# Fitting a minibinder to an acidic site on a Xanthocytophaga protein

Look first at a single phenylalanine. It sits on a helix in a carboxypeptidase regulatory-like domain-containing protein from Xanthocytophaga, a greasy ring in a site otherwise rich in glutamates, aspartates and small polar residues. That protein is our target, and our binder is a 67-residue minibinder. Nothing here comes from an experiment: every structure and every effect on binding is a computational prediction.

The target: MKKAALGLLILTLLSFAFTTPKQITTTALRVTVLDDAGNIQEGAKVTLYKTQEDFEKEQNPVSAAQTTSNKGFVIFRSLEPKIYYVAVSKGDLDNSGGSTQTQELKSGAVNKVNIIIE

The starting binder: QNQYLARRPRFAADGGPGQAFFIRLARERLAEARAESPEAYAEVIERTRERLERYGEPGLLDYLLQQ

Predicted complex (target, then binder):
């Protein structure tokens, strides 16, 4: 009687001991989109690329393009601590005449950038 | 704000990638406007010209229009 209960307890404890959830420290990028007057922009399409070639050719985005909400920002998660390329457009406005790349991202932080479209 | 409000007399401070992006978008906008109406086409041409002048690349307009 107690032997069966002890065996079940040990098996249960071993299962919990071996199923520790994987901790992931992620690097993230928060992109806020503004117009040239400084107003936040809802409905802007934001696409992130790892390389200049991918950015120029519109290929291999880091993830599906995101659209800014009424808060004017989007967040990309699970990034590497490197430079990324950012394409932003909304109607006839875009960031092609301004900043298109980040600084090298700080590992394990939410990196924040503001992108102006004109 | 300093990382995106720096003076921009030309395409992006590092050059290159912004220009390629601009050319791609301009081609799409010109093609769409041309298909829509002569008035829409003229508006996009003028807007493209004004931006290229501000970015210091007025010669790219002729390149884009000869597509």
């Amino acid at each position: 009687m107690k032997k069966a209960a002890l065996g079940l307890l040990i098996l249960t404890l071993l299962s919990f001991a071996f199923t520790t959830p994987k901790q992931i420290t992620t690097t993230a990028l928060r992109v806020t989109v503004l117009d040239d007057a400084g107003n936040i922009q809802e409905g802007a399409k934001v696409t992130l690329y790892k390389t200049q070639e991918d950015f120029e050719k519109e290929q291999n985005p880091v993830s599906a393009a995101q659209t800014t909400s009424n808060k004017g920002f989007v967040i990309f998660r699970s990034l590497e601590p490197k430079i990324y390329y950012v394409a932003v457009s909304k109607g006839d406005l875009d960031n092609s005449g301004g900043s298109t790349q980040t600084q090298e991202l700080k590992s394990g932080a939410v990196n924040k950038v503001n992108i102006i479209i004109e | 704000q300093n990382q995106y409000l720096a003076r921009r007399p030309r395409f992006a401070a590092d050059g290159g990638p912004g220009q390629a992006f601009f050319i791609r978008l301009a081609r799409e906008r010109l093609a769409e406007a041309r298909a829509e109406s002569p008035e829409a086409y003229a508006e996009v041409i003028e807007r493209t010209r004004e931006r290229l002048e501000r970015y210091g690349e007025p010669g790219l307009l002729d390149y884009l229009l000869q597509q």

The phenylalanine is target F55, and P17 and F21 of the binder's second helix lie against it. Binder R29, R47 and R51 face a target loop carrying D92 and D94, while binder R24 pairs with target E58 and binder Y55 reaches target E118. Each mutant is made from the best design so far, the incumbent, and compared with it.

## G18->R

Binder G18, in the second helix, only grazes target F55, S96 and T100. With arginine there, predicted affinity decreases, and we keep the starting design. R18 hydrogen-bonds to the backbone of target G97 and G98 and rests against T100. Those gains don't explain the result; perhaps a side chain here keeps the helix from settling close.

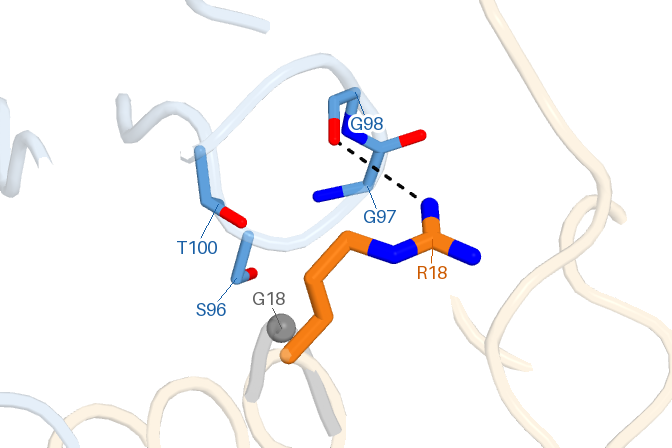
G18->R beside target S96, G97, G98 and T100, with the old side chain gray, the new one orange and target residues blue. Here and below, any dashes link polar atoms that lie close in one sampled model; the text goes by what most predictions agree on, which may be fewer bonds.

## R29->Y + R51->K

Both binder arginines form salt bridges with target D94. R29, in the second helix, also lies against target D92 and hydrogen-bonds to the backbone of G91, while R51 comes from the third helix. The mutant scores far below the incumbent, and the model cannot place it reliably. Tyrosine gives up a positive charge and lysine keeps one, but this pair cannot separate their effects.

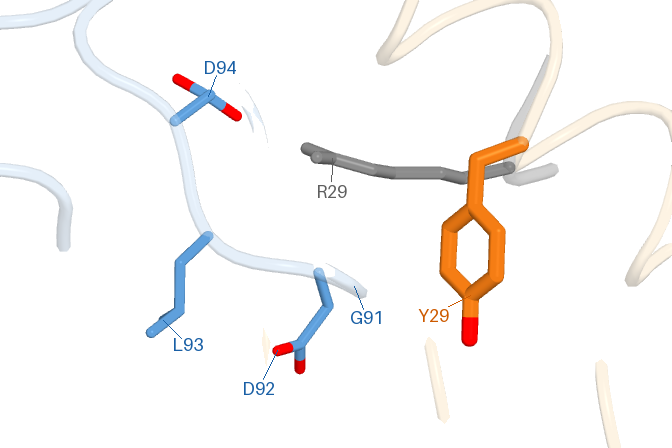
R29->Y, overlaid on the earlier pose, with target G91, D92, L93 and D94.

## F21->L + R29->Y

Now the same tyrosine, replacing the arginine at target D94, comes with leucine at binder F21, whose ring touches target F55, A87 and S96. By the model, this mutant is much less likely to bind. No dependable complex emerges, and the smaller hydrophobic group, the missing charge or both could be responsible.

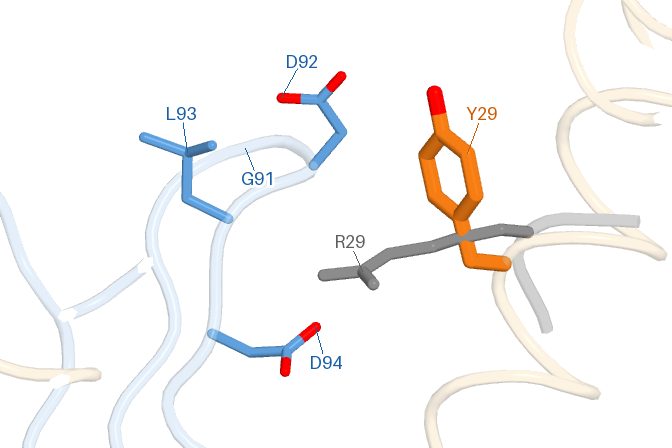
R29->Y, set onto the earlier pose, beside the target loop from G91 to D94.

## I23->E + R51->K

Binder I23, in the second helix, has no lasting contact with the target, and binder R51 pairs with target D94. Predicted affinity increases, and both changes enter the incumbent.

K51 keeps the salt bridge and adds hydrogen bonds to the backbone of target D92 and E118. Binder R10 also gains a salt bridge to target E118 and a hydrogen bond to the backbone of G97. Lysine's compact charged tip may fit well among these oxygens, although E23, still without a steady partner, could contribute indirectly.

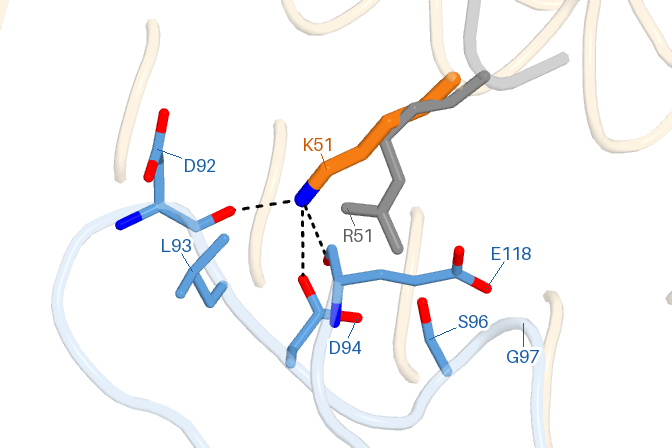
R51->K among target D92, D94, G97 and E118.

## R29->N + R47->N

Here two binder arginines become asparagines. R29 holds target D94 and the backbone of G91 and L93, and R47, in the third helix, pairs with target D92. Predicted affinity falls sharply, leaving no trustworthy arrangement to inspect. Short, neutral amides probably lack both the reach and the charge for this acidic loop.

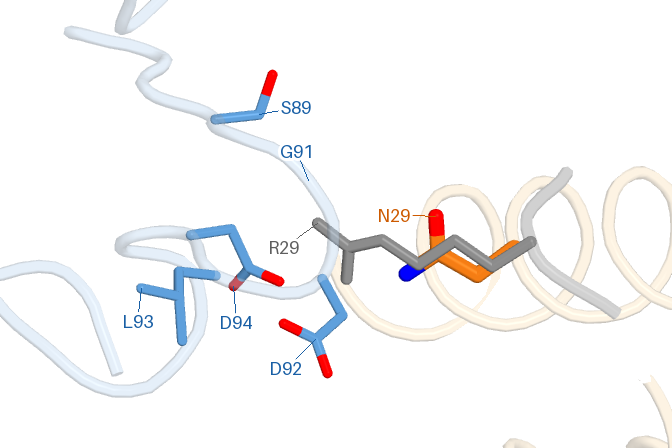
R29->N, superimposed on the earlier pose, near target G91, D92, L93 and D94.

## E28->R + R29->Y

Binder E28, in the second helix, sits near target E58, negative against negative, and its neighbour R29 grips the target's aspartate loop. This combination scores far below the incumbent, and its position on the target is uncertain. Reversing the charge at 28 should ease repulsion, so any benefit is presumably outweighed by losing R29.

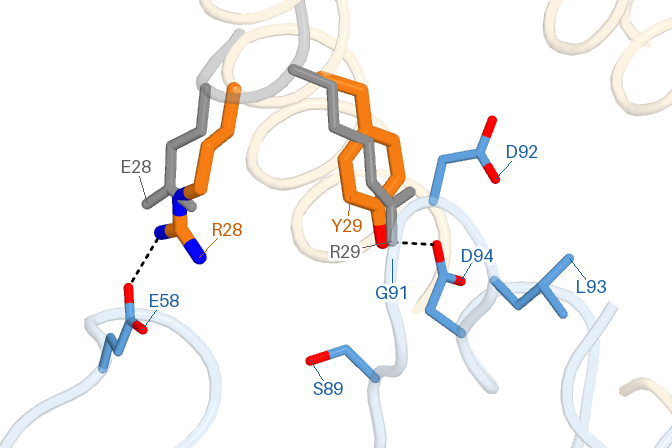
E28->R + R29->Y with target E58, G91, D92 and D94.

## E57->F

Binder E57 lies in a loop and makes no consistent contact with the target. Phenylalanine here leaves the binder much less likely to bind, by the model, with no convincing placement. The contacts offer no explanation, though an effect on the binder's own fold is conceivable.

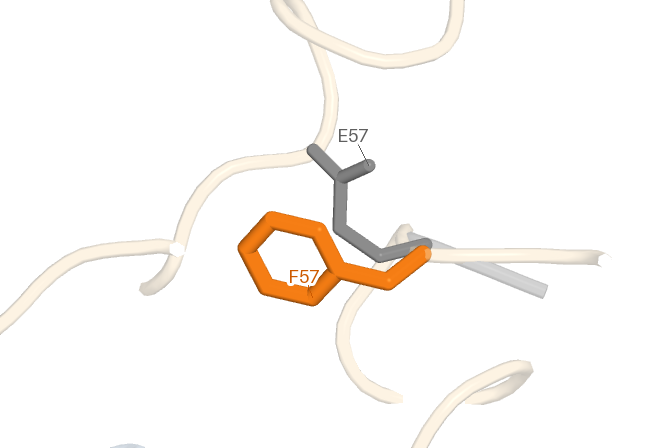
E57->F, overlaid on the earlier pose, with no target residue near enough to draw.

## R47->Q + Y55->L

Both changes fall in the binder's third helix, where R47 pairs with target D92 and Y55 leans on target G97 and E118. We see a large decrease in predicted affinity, and the model finds no clear way to dock the mutant. Removing a charge and an aromatic ring together may loosen this helix from the target, but we cannot divide the blame.

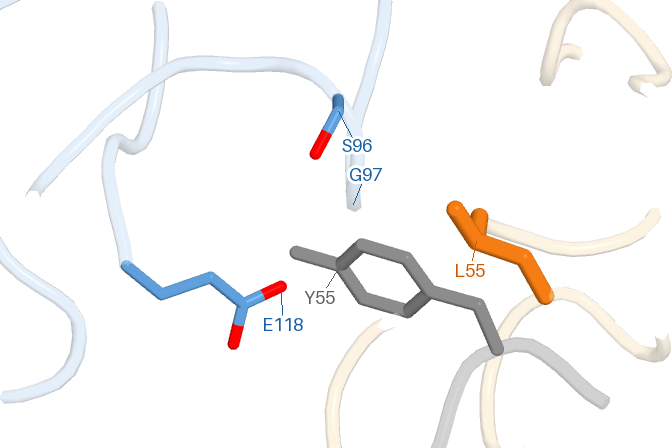
Y55->L next to target S96, G97 and E118.

## R29->Y

This time tyrosine is the only change, replacing the binder arginine that engages target G91, D92, L93 and D94. The mutant scores far below the incumbent and has no reliable bound structure. So this change suffices on its own. A neutral ring likely cannot replace a group that pairs with a carboxylate while donating hydrogen bonds to the backbone.

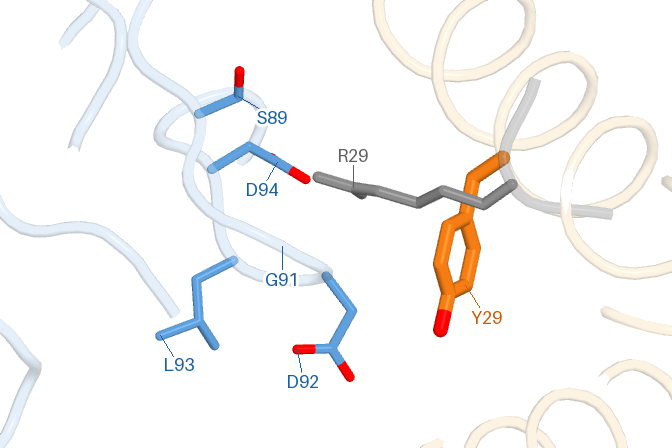
R29->Y, placed on the earlier pose, with target S89 and G91 through D94.

## F22->Q

Binder F22, in the second helix, rests on target S96. When it becomes glutamine, predicted affinity drops steeply and the complex is no longer well defined. The ring may supply a broad surface against the target loop, or support the binder's own packing, in a way a flexible amide cannot.

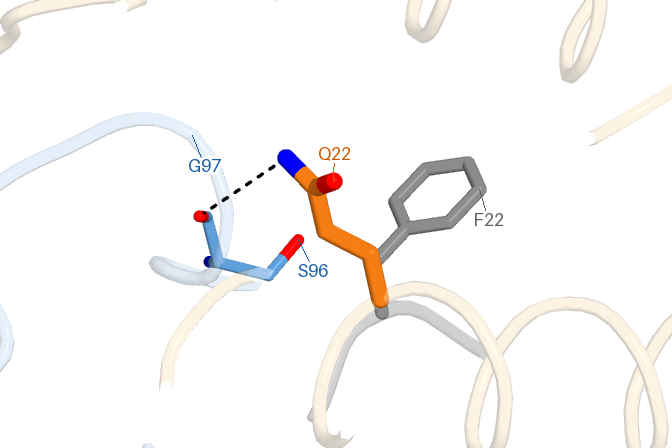
F22->Q beside target S96 and G97.

## E28->R + T48->S

Binder E28 faces the like charge of target E58, while T48, in the binder's third helix, has no stable target partner. The mutant scores above the incumbent and replaces it, carrying both changes forward. R28 now forms a salt bridge with target E58, and S48 remains unengaged. Turning repulsion into attraction is the natural explanation, although neither change is tested alone.

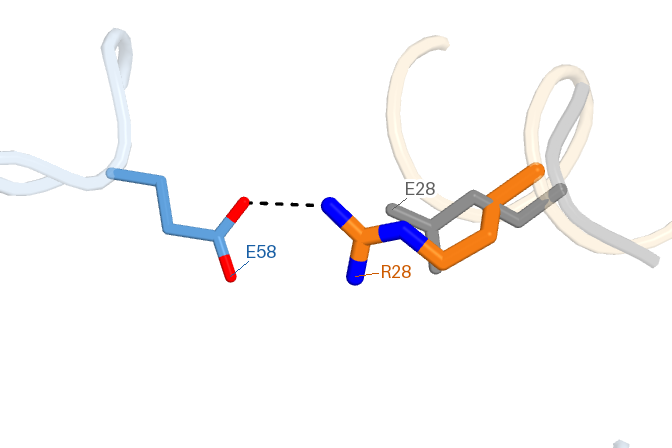
E28->R opposite target E58.

## A13->P

Binder A13 sits in the first helix, without any regular target contact. By the model, the proline mutant is far less likely to bind, and its placement is unresolved. Proline lacks the backbone hydrogen that a helix uses, so it may distort the segment presenting binder R10 to target E118.

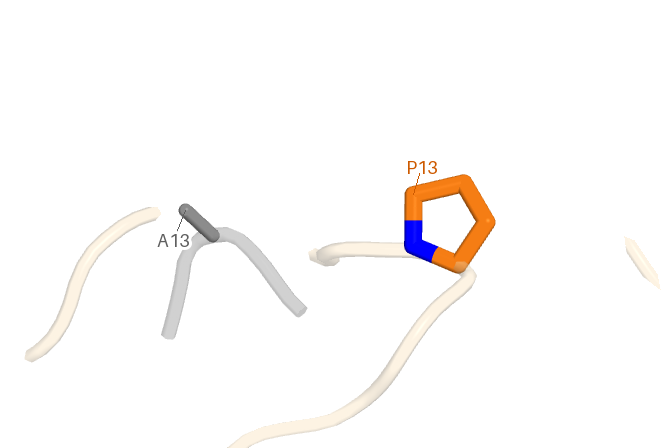
A13->P, set onto the earlier pose, with no target residue within drawing range.

## R10->N + R29->M

Binder R10 touches target G97 and pairs with E118, and binder R29 pairs with target D94 while bonding to the nearby backbone. Predicted affinity decreases greatly, with no credible complex to examine. Methionine offers length without charge, which suggests that reach is not enough at 29, but the simultaneous loss of R10 clouds that reading.

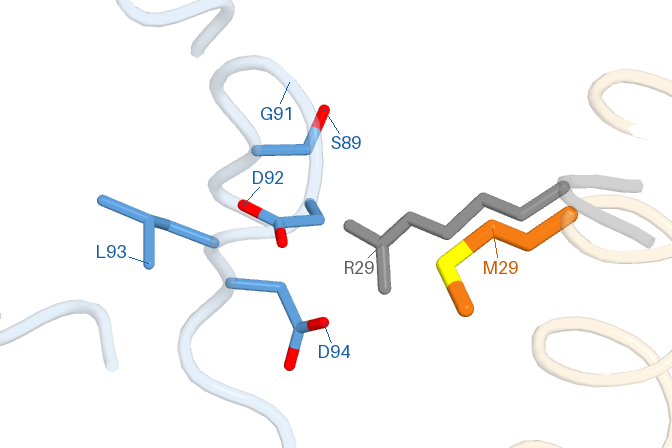
R29->M, superimposed on the earlier pose, facing target G91, D92, L93 and D94.

## R29->Y with R28 and S48 present

Tyrosine again replaces binder R29 at the target loop from G91 to D94, now in an incumbent with an arginine next door. The score lands far below the incumbent's, and the model settles on no firm placement. It seems that a positive charge at 28 cannot stand in for one at 29.

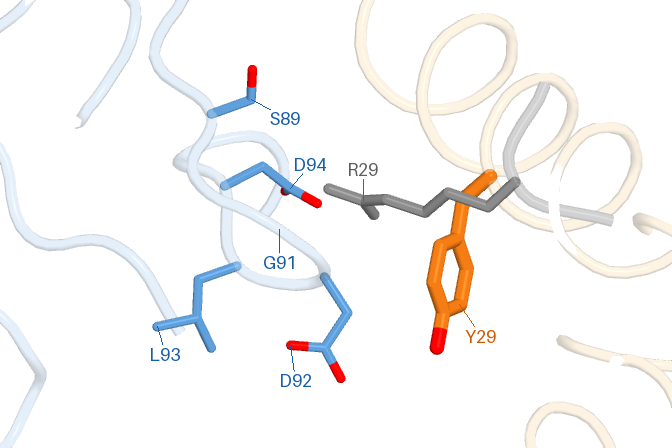
R29->Y, laid over the earlier pose, alongside target S89, G91, D92, L93 and D94.

## P17->V

Binder P17, early in the second helix, nestles against target Q52 and F55. With valine, predicted affinity is essentially unchanged, and the incumbent keeps its proline. V17 touches the same residues, suggesting that a small nonpolar surface matters more here than the proline ring itself.

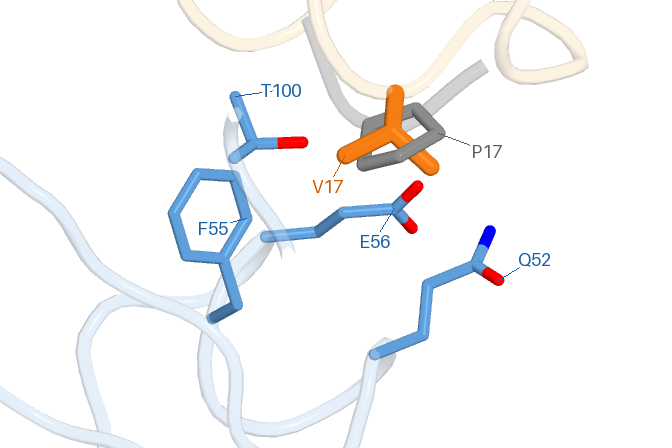
P17->V near target Q52, F55, E56 and T100.

## G18->E + F22->Y

Binder G18 just brushes target S96 and T100, and binder F22 lies on target S96. Together, the changes score below the incumbent.

E18 touches and hydrogen-bonds to target T100, and Y22 stays on S96. Binder F11 and P17 gain contacts with target S96 and E56, respectively. As with arginine, a side chain at 18 adds contacts without a predicted benefit. That fits a preference for glycine, though the new hydroxyl at 22 could also carry a cost.

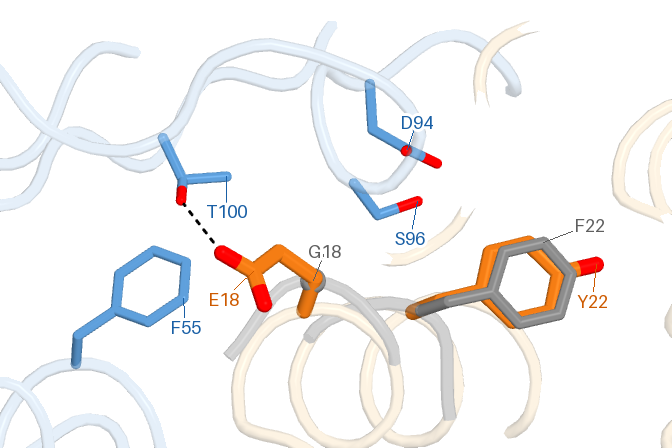
G18->E + F22->Y among target F55, D94, S96 and T100.

## A20->I + R24->Q

In the binder's second helix, A20 touches target E56, and R24 pairs with target E58 and hydrogen-bonds to the backbone of F55. The model rates this mutant much less likely to bind and cannot position it with confidence. Glutamine cannot form the salt bridge, and isoleucine may crowd a close contact; either could matter.

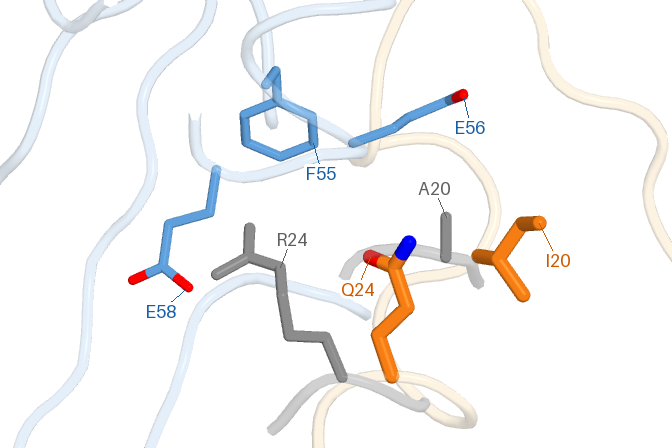
A20->I + R24->Q, overlaid on the earlier pose, with target F55, E56 and E58.

## F21->L

Leucine now comes alone to binder F21, which sits against target F55, A87 and S96. Predicted affinity increases, making this the incumbent. L21 keeps those contacts and adds target N95, so a smaller, branched side chain may fit the space more snugly. In hindsight, the earlier pairing with R29->Y probably suffers from the tyrosine.

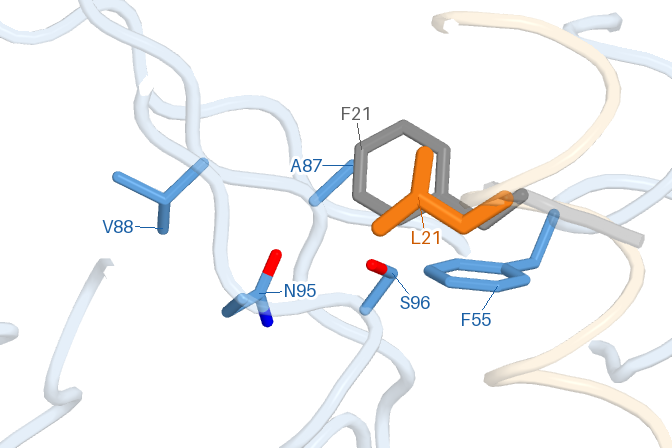
F21->L surrounded by target F55, A87, V88, N95 and S96.

## R24->F + L25->N

Binder R24 holds target E58 and the backbone of F55, and its neighbour L25 lies against target D94. This mutant scores far below the incumbent.

F24 still touches target E58 but loses the salt bridge and backbone bond, while N25 hydrogen-bonds to target D94. The effects spread: binder K51 loses its salt bridge to D94, binder L21 leaves target A87, and binder R29 trades a backbone bond at target L93 for one at D92. Perhaps N25 competes with K51, compounding the lost charge at 24.

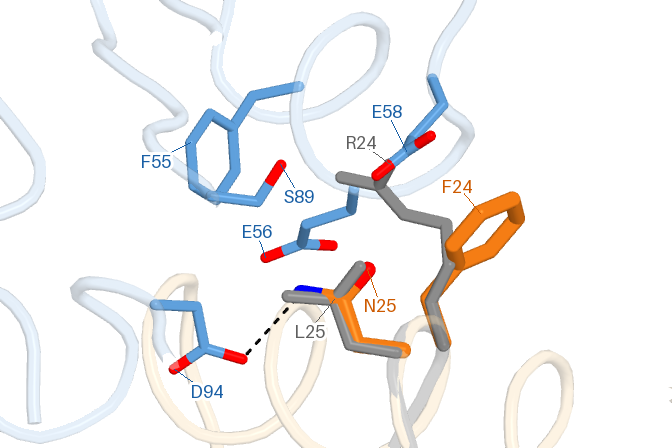
R24->F + L25->N with target F55, E56, E58 and D94.

## I23->E + R51->K + E28->R + T48->S + F21->L

The best design overall carries these five changes. It scores far above the starting binder, and its interface is predicted with confidence.

The final binder: QNQYLARRPRFAADGGPGQALFERLARRRLAEARAESPEAYAEVIERSREKLERYGEPGLLDYLLQQ

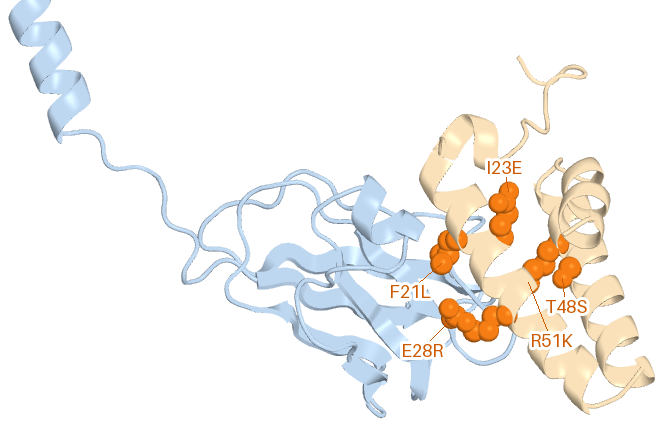
The whole final complex, with the target pale blue, the binder pale orange and side chains that differ from the start as orange spheres.

So what does this target want? The predictions favor positive side chains facing its acids. Binder R29, R47 and K51 surround target D92 and D94, binder R24 and R28 meet target E58, and binder R10 and R54 pair with target E118. The evidence is firmest for arginine at 29, since the other charges, where tested, change only in combinations.

Among those charges, the predictions favor close nonpolar packing: leucine at binder position 21 and proline or valine at 17 against target F55, and phenylalanine at 22 over target S96. Binder A20, L25 and Y55 complete the surface, and glycine is preferred at 18.

They argue against neutral replacements for the interface arginines, a long charged side chain at 18, glutamine at 22 and, probably, an acid facing target E58. They also disfavor proline at binder position 13 and phenylalanine at 57, so even a position without steady target contact is not necessarily free to change.